# Side-chain substitutions in a minibinder for inosine 5'-monophosphate dehydrogenase

This site on inosine 5'-monophosphate dehydrogenase from Bacteroidota posed a mixed chemical problem. Its loops and short helices placed aromatic and aliphatic side chains among polar residues and exposed backbone, so a binder had to cover greasy surface without stranding hydrogen-bonding groups.

Target sequence: MRKRELVNTIMTKNMHVVQLEDKLTDVRDLIRKHGFRHVPVVYGKQLVGIISKTDLNRLTFSSLFAGQDEADEAVFDMLTISQVMSHKPRVVKSNETIRDVAEILSNEEFHALPVVDEKDESKLVGIVTTTDVIRYMLDQY

Starting minibinder, 63 residues: SNMPRKLRMANKLERRVQRYLRGQGASEEEIQYVRDKFAIIRELIRQEEEEERERRRELGLDN

Computed backbone of the complex, before any changes:
């Protein structure tokens, strides 16, 4: 029987998240600083949503024209993270196999999945990305 | 609820963005793109804030 490694062995544990009461500008700043495509939204340690670069880009004007940062910020001041985020993100449990995670990422065109505790599905314990899976596969050579 | 004020702010902001972009030579297609974005923004503003407040209360944000 082949051993199958679990997602918790490759996931990012020191992840960057935003709290539900944070600002949309905090999300934008994390995305700009780290190049993230998705940011988990938490209340304490409870996963309550996920918000993406695409979610923010639907609301911004600076991609069309230089000098529209003030317009973007005015929009972000009118709205909350809760209004913009996805409330029921696709997740995987920490004890799911890397193979099962890879199938989800490849079939559903996700780039990242929040990883939740196997016994408490509301508790965020990490994030796994397509890059994490690819790196793992390359290491298997 | 600050919905009427936020809708007025969104309307004023849209007019400002459109005026600026037209002055820079934006096409009608680019102006329509702005209108479509502000339609999304206004729909988000109209979202029921009472349901959001209740959900925050259920998560312990207001306790």
């Amino acid at each position: 029987m082949r051993k199958r490694e679990l997602v918790n062995t490759i996931m990012t544990k020191n992840m960057h998240v935003v709290q539900l009461e944070d600002k949309l500008t905090d999300v934008r700043d994390l995305i700009r600083k780290h190049g993230f495509r998705h940011v988990p939204v938490v209340y304490g340690k409870q996963l309550v949503g996920i918000i993406s670069k695409t979610d923010l880009n639907r609301l911004t004007f600076s991609s069309l024209f230089a000098g529209q940062d003030e317009a973007d910020e005015a929009v972000f001041d009118m709205l909350t993270i809760s209004q913009v985020m996805s409330h029921k993100p696709r997740v995987v449990k920490s004890n799911e196999t890397i193979r099962d995670v890879a199938e989800i990422l490849s079939n559903e065109e996700f780039h990242a999945l929040p990883v939740v505790d196997e016994k408490d599905e509301s508790k965020l314990v990490g994030i796994v990305t397509t890059t994490d899976v690819i790196r793992y596969m390359l290491d298997q050579y | 609820s600050n919905m009427p004020r936020k809708l007025r702010m969104a309307n004023k902001l849209e007019r400002r963005v459109q005026r600026y972009l037209r002055g820079q030579g934006a096409s009608e297609e680019e102006i329509q793109y702005v209108r479509d974005k502000f339609a999304i923004i206004r729909e988000l503003i109209r979202q029921e804030e009472e349901e959001e407040r209740e959900r925050r209360r259920e998560l312990g944000l207001d306790n």

In the starting design, the binder's first helix lay against target Phe65, Ala71, Ala74 and Met78, while its second ran from target Leu64 and Phe61 toward Leu79 and Gln83. All structures and binding outcomes here were predictions, with no measurements behind them. Each variant was compared with its parent, the best design up to that point.

## Tyr33Phe

After Tyr33Phe, the binder was predicted to hold the target about as tightly as the parent did. In the second helix, the tyrosine had rested against target Leu64. Phenylalanine kept that contact and also reached target Phe65, suggesting that the hydroxyl mattered little here. The parent was retained.

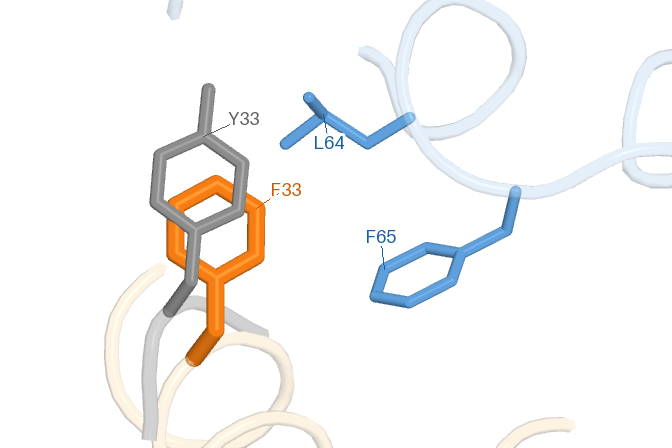
Tyr33Phe beside target Leu64 and Phe65, with the old side chain gray, the new one orange and target residues blue. Dashes in these pictures mark polar contacts in a single prediction; some don't hold up in repeat predictions, and the text doesn't count them.

## Leu21Gly

Computed against the parent, Leu21Gly was positive for binding. Leucine in the first helix had lain against target Phe65, which glycine only grazed. However, binder Val17 now met target Phe61 and Phe65, and binder Tyr20 also met Phe65. Removing bulk may have let these neighbors settle onto the aromatic patch. This variant became the parent.

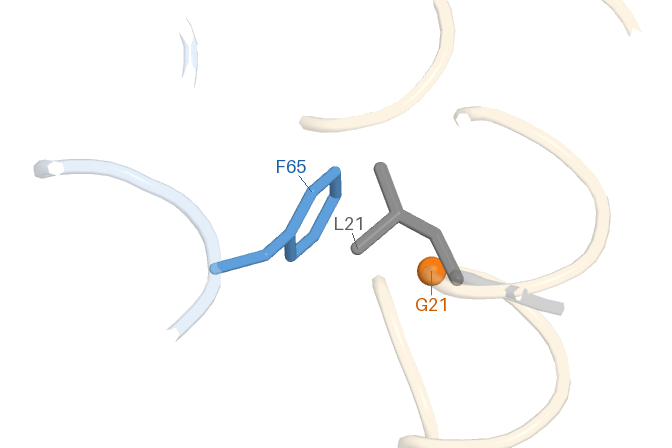
Leu21Gly beside target Phe65.

## Lys37Asp

With Lys37Asp, predicted binding fell steeply. The lysine, in the second helix, had hydrogen-bonded to the backbone of target Asn57 and Thr60 and lain along Arg58, Thr60 and Phe61. The aspartate variant could not be placed reliably on the target, so its contacts were unknown. A short, negative side chain would plausibly be repelled by backbone carbonyl oxygens. The substitution was dropped.

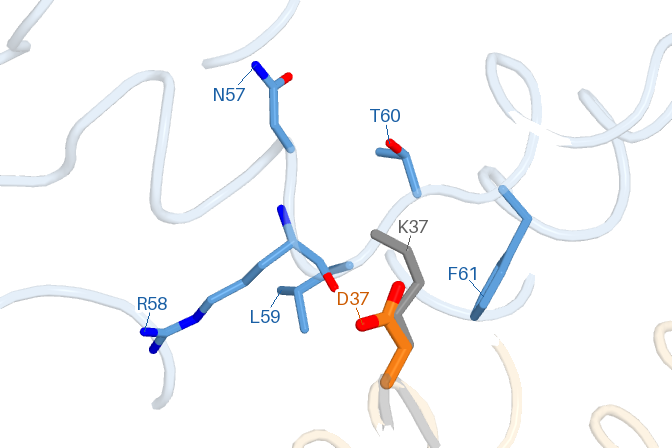
Lys37Asp with target Asn57, Arg58, Leu59, Thr60 and Phe61.

## Glu51Ile

Once Glu51Ile was made, the binder was expected to bind better. Glutamate at this second-helix position had no stable partner, whereas isoleucine sat against target Ser82 and Gln83. Its branched hydrocarbon probably covered that surface without the cost of desolvating a charge. Elsewhere, binder Leu59 gained contact with target Tyr43, while binder Glu48 lost its hydrogen bond to target Gln83. The substitution was carried forward.

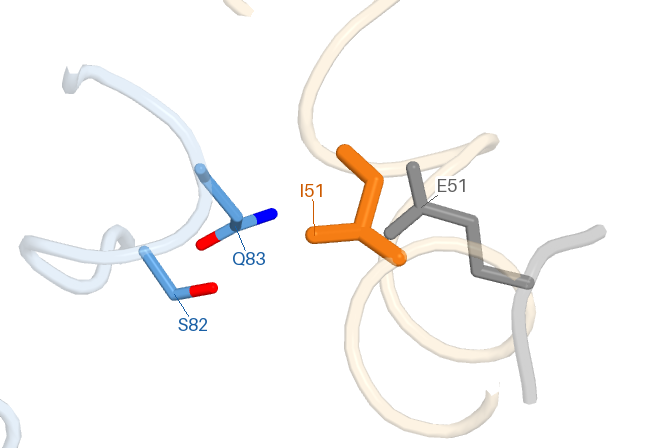
Glu51Ile beside target Ser82 and Gln83.

## Ala26Phe

After Ala26Phe, the modelled binder held the target more loosely than the parent did. Both side chains, in the loop between the helices, touched target Phe65. But binder Val17 lost target Phe61, and binder Tyr20 lost both target Phe65 and its hydrogen bond to the backbone of target Ala66. The larger ring may have crowded these neighbors away. Alanine stayed.

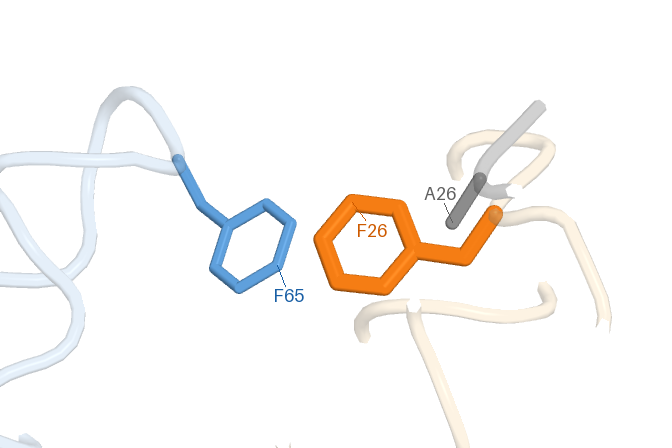
Ala26Phe beside target Phe65.

## Arg16Lys

The computed outcome for Arg16Lys was flat relative to the parent. This first-helix arginine had only brushed target Glu70 and Ala71, and lysine made no lasting contact. The exchange preserved the charge and apparently gave up little. It was not adopted.

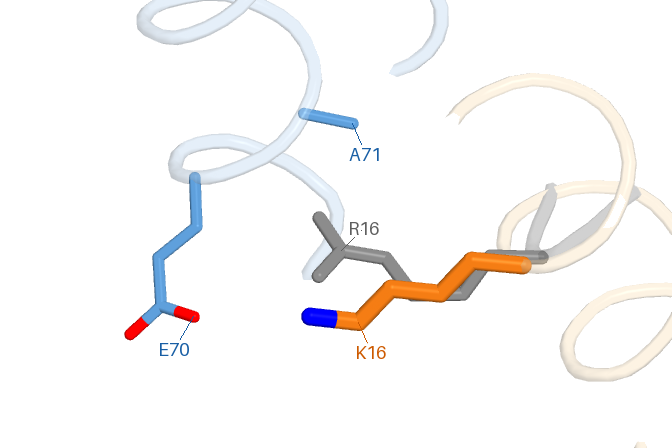
Arg16Lys near target Glu70 and Ala71.

## Pro4Glu

With Pro4Glu, predicted binding stayed put. Neither residue, near the beginning of the first helix, engaged the target consistently, which probably explained why the added charge made no clear difference. The parent kept its proline.

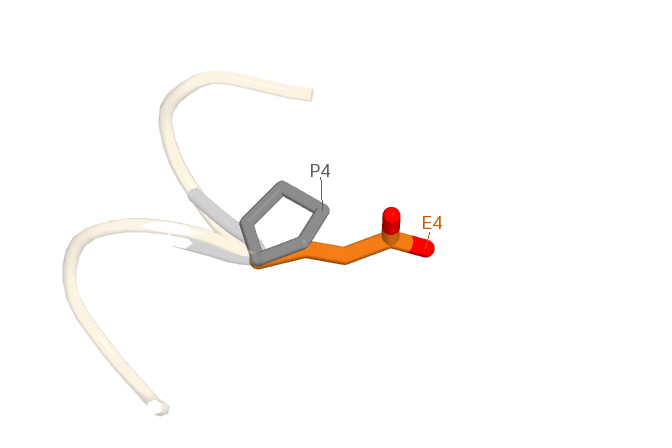
Pro4Glu, with no target residue close enough to be drawn.

## Tyr20Phe

Given Tyr20Phe, the binder was expected to bind about equally well. The first-helix ring stayed against target Phe65 and Gln68, but removing the hydroxyl cost the hydrogen bond to the backbone of target Ala66. The ring therefore seemed to supply most of this residue's contribution. Tyrosine was retained.

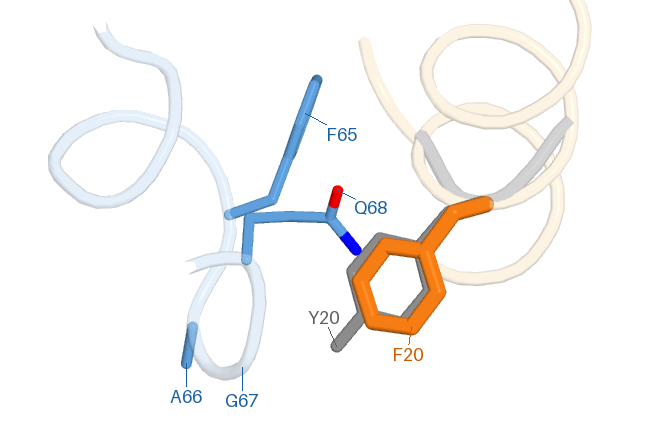
Tyr20Phe with target Phe65, Ala66, Gly67 and Gln68.

## Arg55Val

After Arg55Val, the binder was predicted to grip the target more tightly than the parent did. Arginine, late in the second helix, had skimmed target Ser82, while valine lightly touched target Leu20, Ser82, Met85 and His87. A compact, uncharged side chain may have suited this partly hydrophobic surface, although such faint contacts did not fully explain the gain. This variant became the parent.

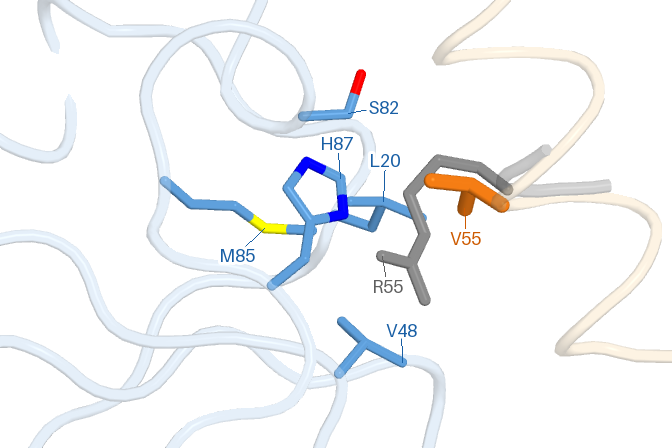
Arg55Val with target Leu20, Val48, Ser82, Met85 and His87.

## Lys37Ser

Computed against the new parent, Lys37Ser was neutral for binding. Lysine had hydrogen-bonded to the backbone of target Asn57, Arg58 and Thr60, lying along Arg58, Thr60 and Phe61. Serine kept only the Arg58 bond and the Phe61 contact.

Other residues may have compensated: binder Tyr33 bonded to the backbone of target Asn57, and binder Tyr20 and Glu30 settled against target Ala66 and Phe65, respectively. Tolerance of serine suggested that aspartate's penalty came more from its negative charge than from the loss of lysine. The parent was unchanged.

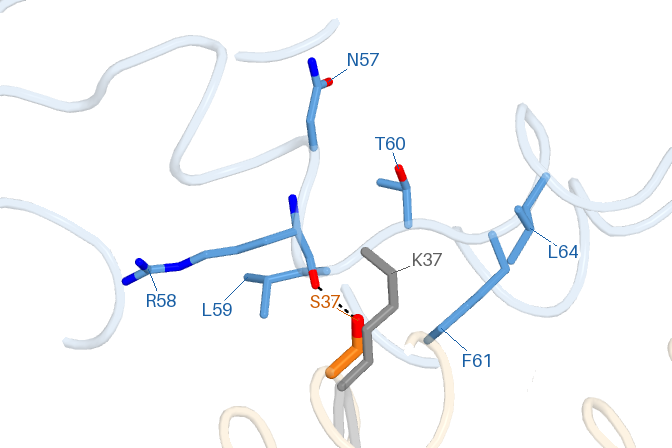
Lys37Ser with target Asn57 through Phe61, and Leu64.

## Ile51Thr

With Ile51Thr, modelled binding held level. Threonine, also branched at its beta carbon, preserved isoleucine's contacts with target Ser82 and Gln83, so an uncharged, branched shape may have mattered more than pure hydrophobicity. Binder Glu58 gained a hydrogen bond to target His87, while binder Leu61 left target Tyr43. Isoleucine stayed.

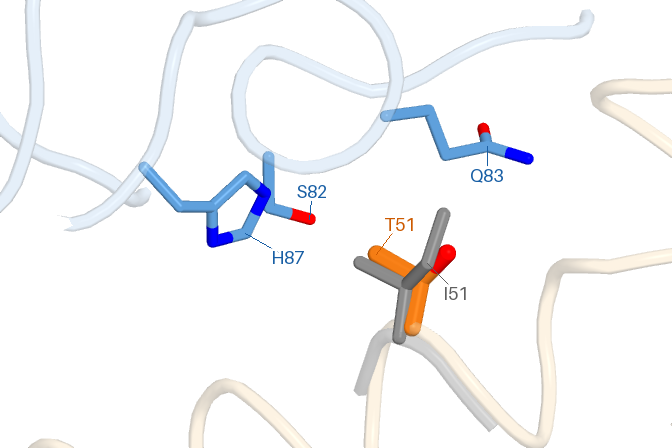
Ile51Thr beside target Ser82, Gln83 and His87.

## Tyr20Phe in the Val55 parent

When Tyr20Phe was made in this later parent, the binder was again expected to bind about as well. As before, the ring kept target Phe65 and Gln68 while the bond to the backbone of target Ala66 disappeared, reinforcing the inference that the hydroxyl was dispensable. The substitution was not kept.

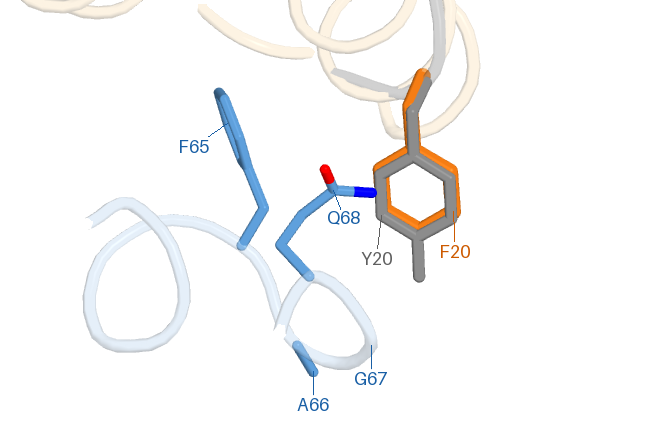
Tyr20Phe alongside target Phe65, Ala66, Gly67 and Gln68.

## Glu52Ser

After Glu52Ser, the predicted hold on the target roughly matched the parent's. This second-helix glutamate had made glancing contact with target Thr80 and Ser82, and the shorter serine had no regular partner. The position appeared peripheral, and glutamate remained.

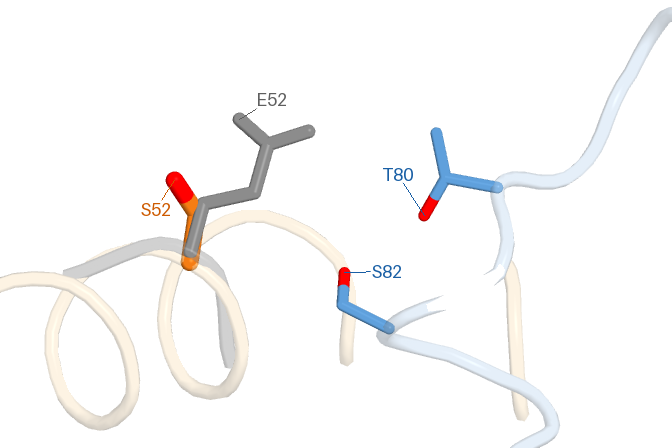
Glu52Ser near target Thr80 and Ser82.

## Met9Lys

For Met9Lys, the computed comparison with the parent came out even. Methionine in the first helix had nestled against target Met78, which lysine scarcely reached. That hydrophobic contact apparently contributed little on its own. Methionine was retained.

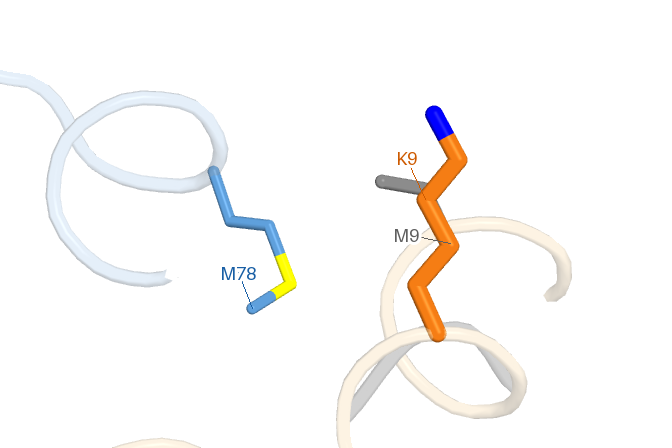
Met9Lys beside target Met78.

## Glu58Gln

With Glu58Gln, predicted binding remained about where it was. Near the end of the second helix, glutamate had lain against target Lys88 in a salt bridge. Glutamine lost this pairing and only brushed target Gln46. Exposed ion pairs often gain little over hydration, which may have applied here. The parent stood.

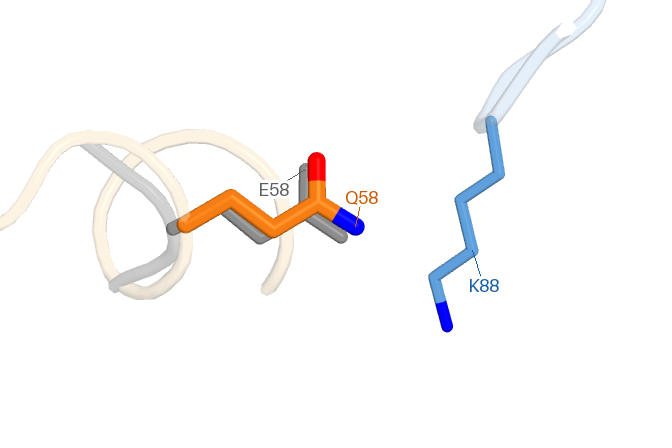
Glu58Gln with target Lys88.

## Ile45Tyr

Once Ile45Tyr was made, the binder was expected to bind far worse. This second-helix isoleucine had lightly touched target Met78, Leu79 and Gln83. Tyrosine made fuller contact with Met78 and Leu79 but none with Gln83. The contacts alone did not explain so large a loss, though the bulky ring may have strained the fit or buried an unpaired hydroxyl. The substitution was discarded.

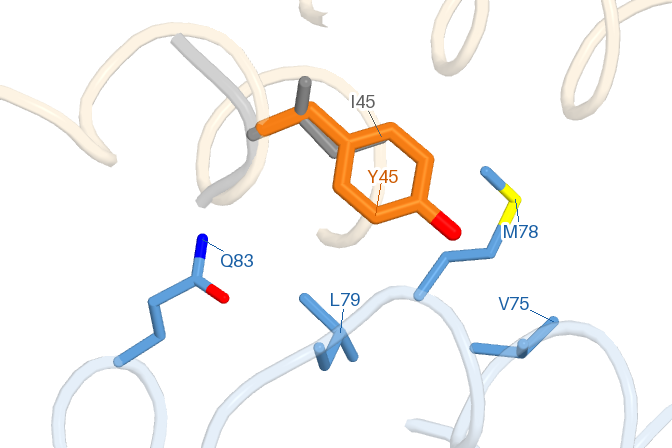
Ile45Tyr with target Val75, Met78, Leu79 and Gln83.

## The resulting design and the target's preferences

The best design carried Leu21Gly/Glu51Ile/Arg55Val. Its predicted binding was far better than that of the starting design, and its interface was modelled with confidence.

Final sequence: SNMPRKLRMANKLERRVQRYGRGQGASEEEIQYVRDKFAIIRELIRQEEEIEREVRRELGLDN

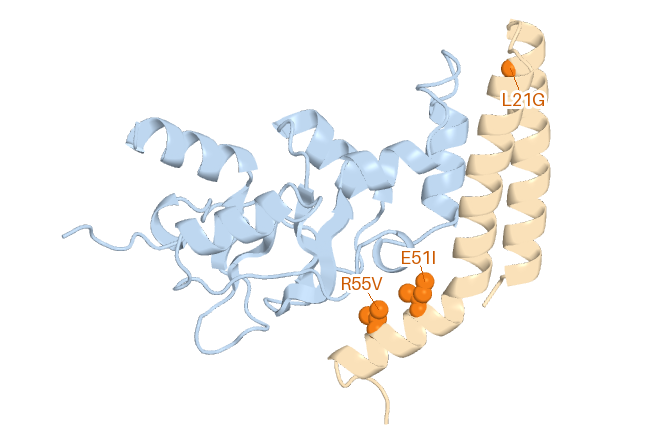
The whole final complex, with the target pale blue, the binder pale orange and side chains that differ from the start as orange spheres.

The predictions favored a hydrophobic cradle for target Phe61 and Phe65, formed by binder Val17, Tyr20, Ala26, Val34, Phe38 and Ile41. Either tyrosine or phenylalanine served at binder position 20, while small residues did better than bulky ones at 21 and 26. Binder position 37 suited a hydrogen-bond donor, lysine or serine, facing the target backbone around Arg58.

In the middle of the interface, binder Lys6 met target Met78, binder Leu13 covered target Ala71 and Ala74, and binder Leu44 met target Leu59, Leu79 and Gln83, although these binder positions were never varied. Near target Ser82, the models preferred uncharged, beta-branched side chains: isoleucine or threonine at binder position 51 and valine at 55. The tested changes at binder positions 4, 9, 16, 33, 52 and 58 made little difference. The predictions argued against phenylalanine at binder position 26 and, most strongly, against aspartate at 37 and tyrosine at 45.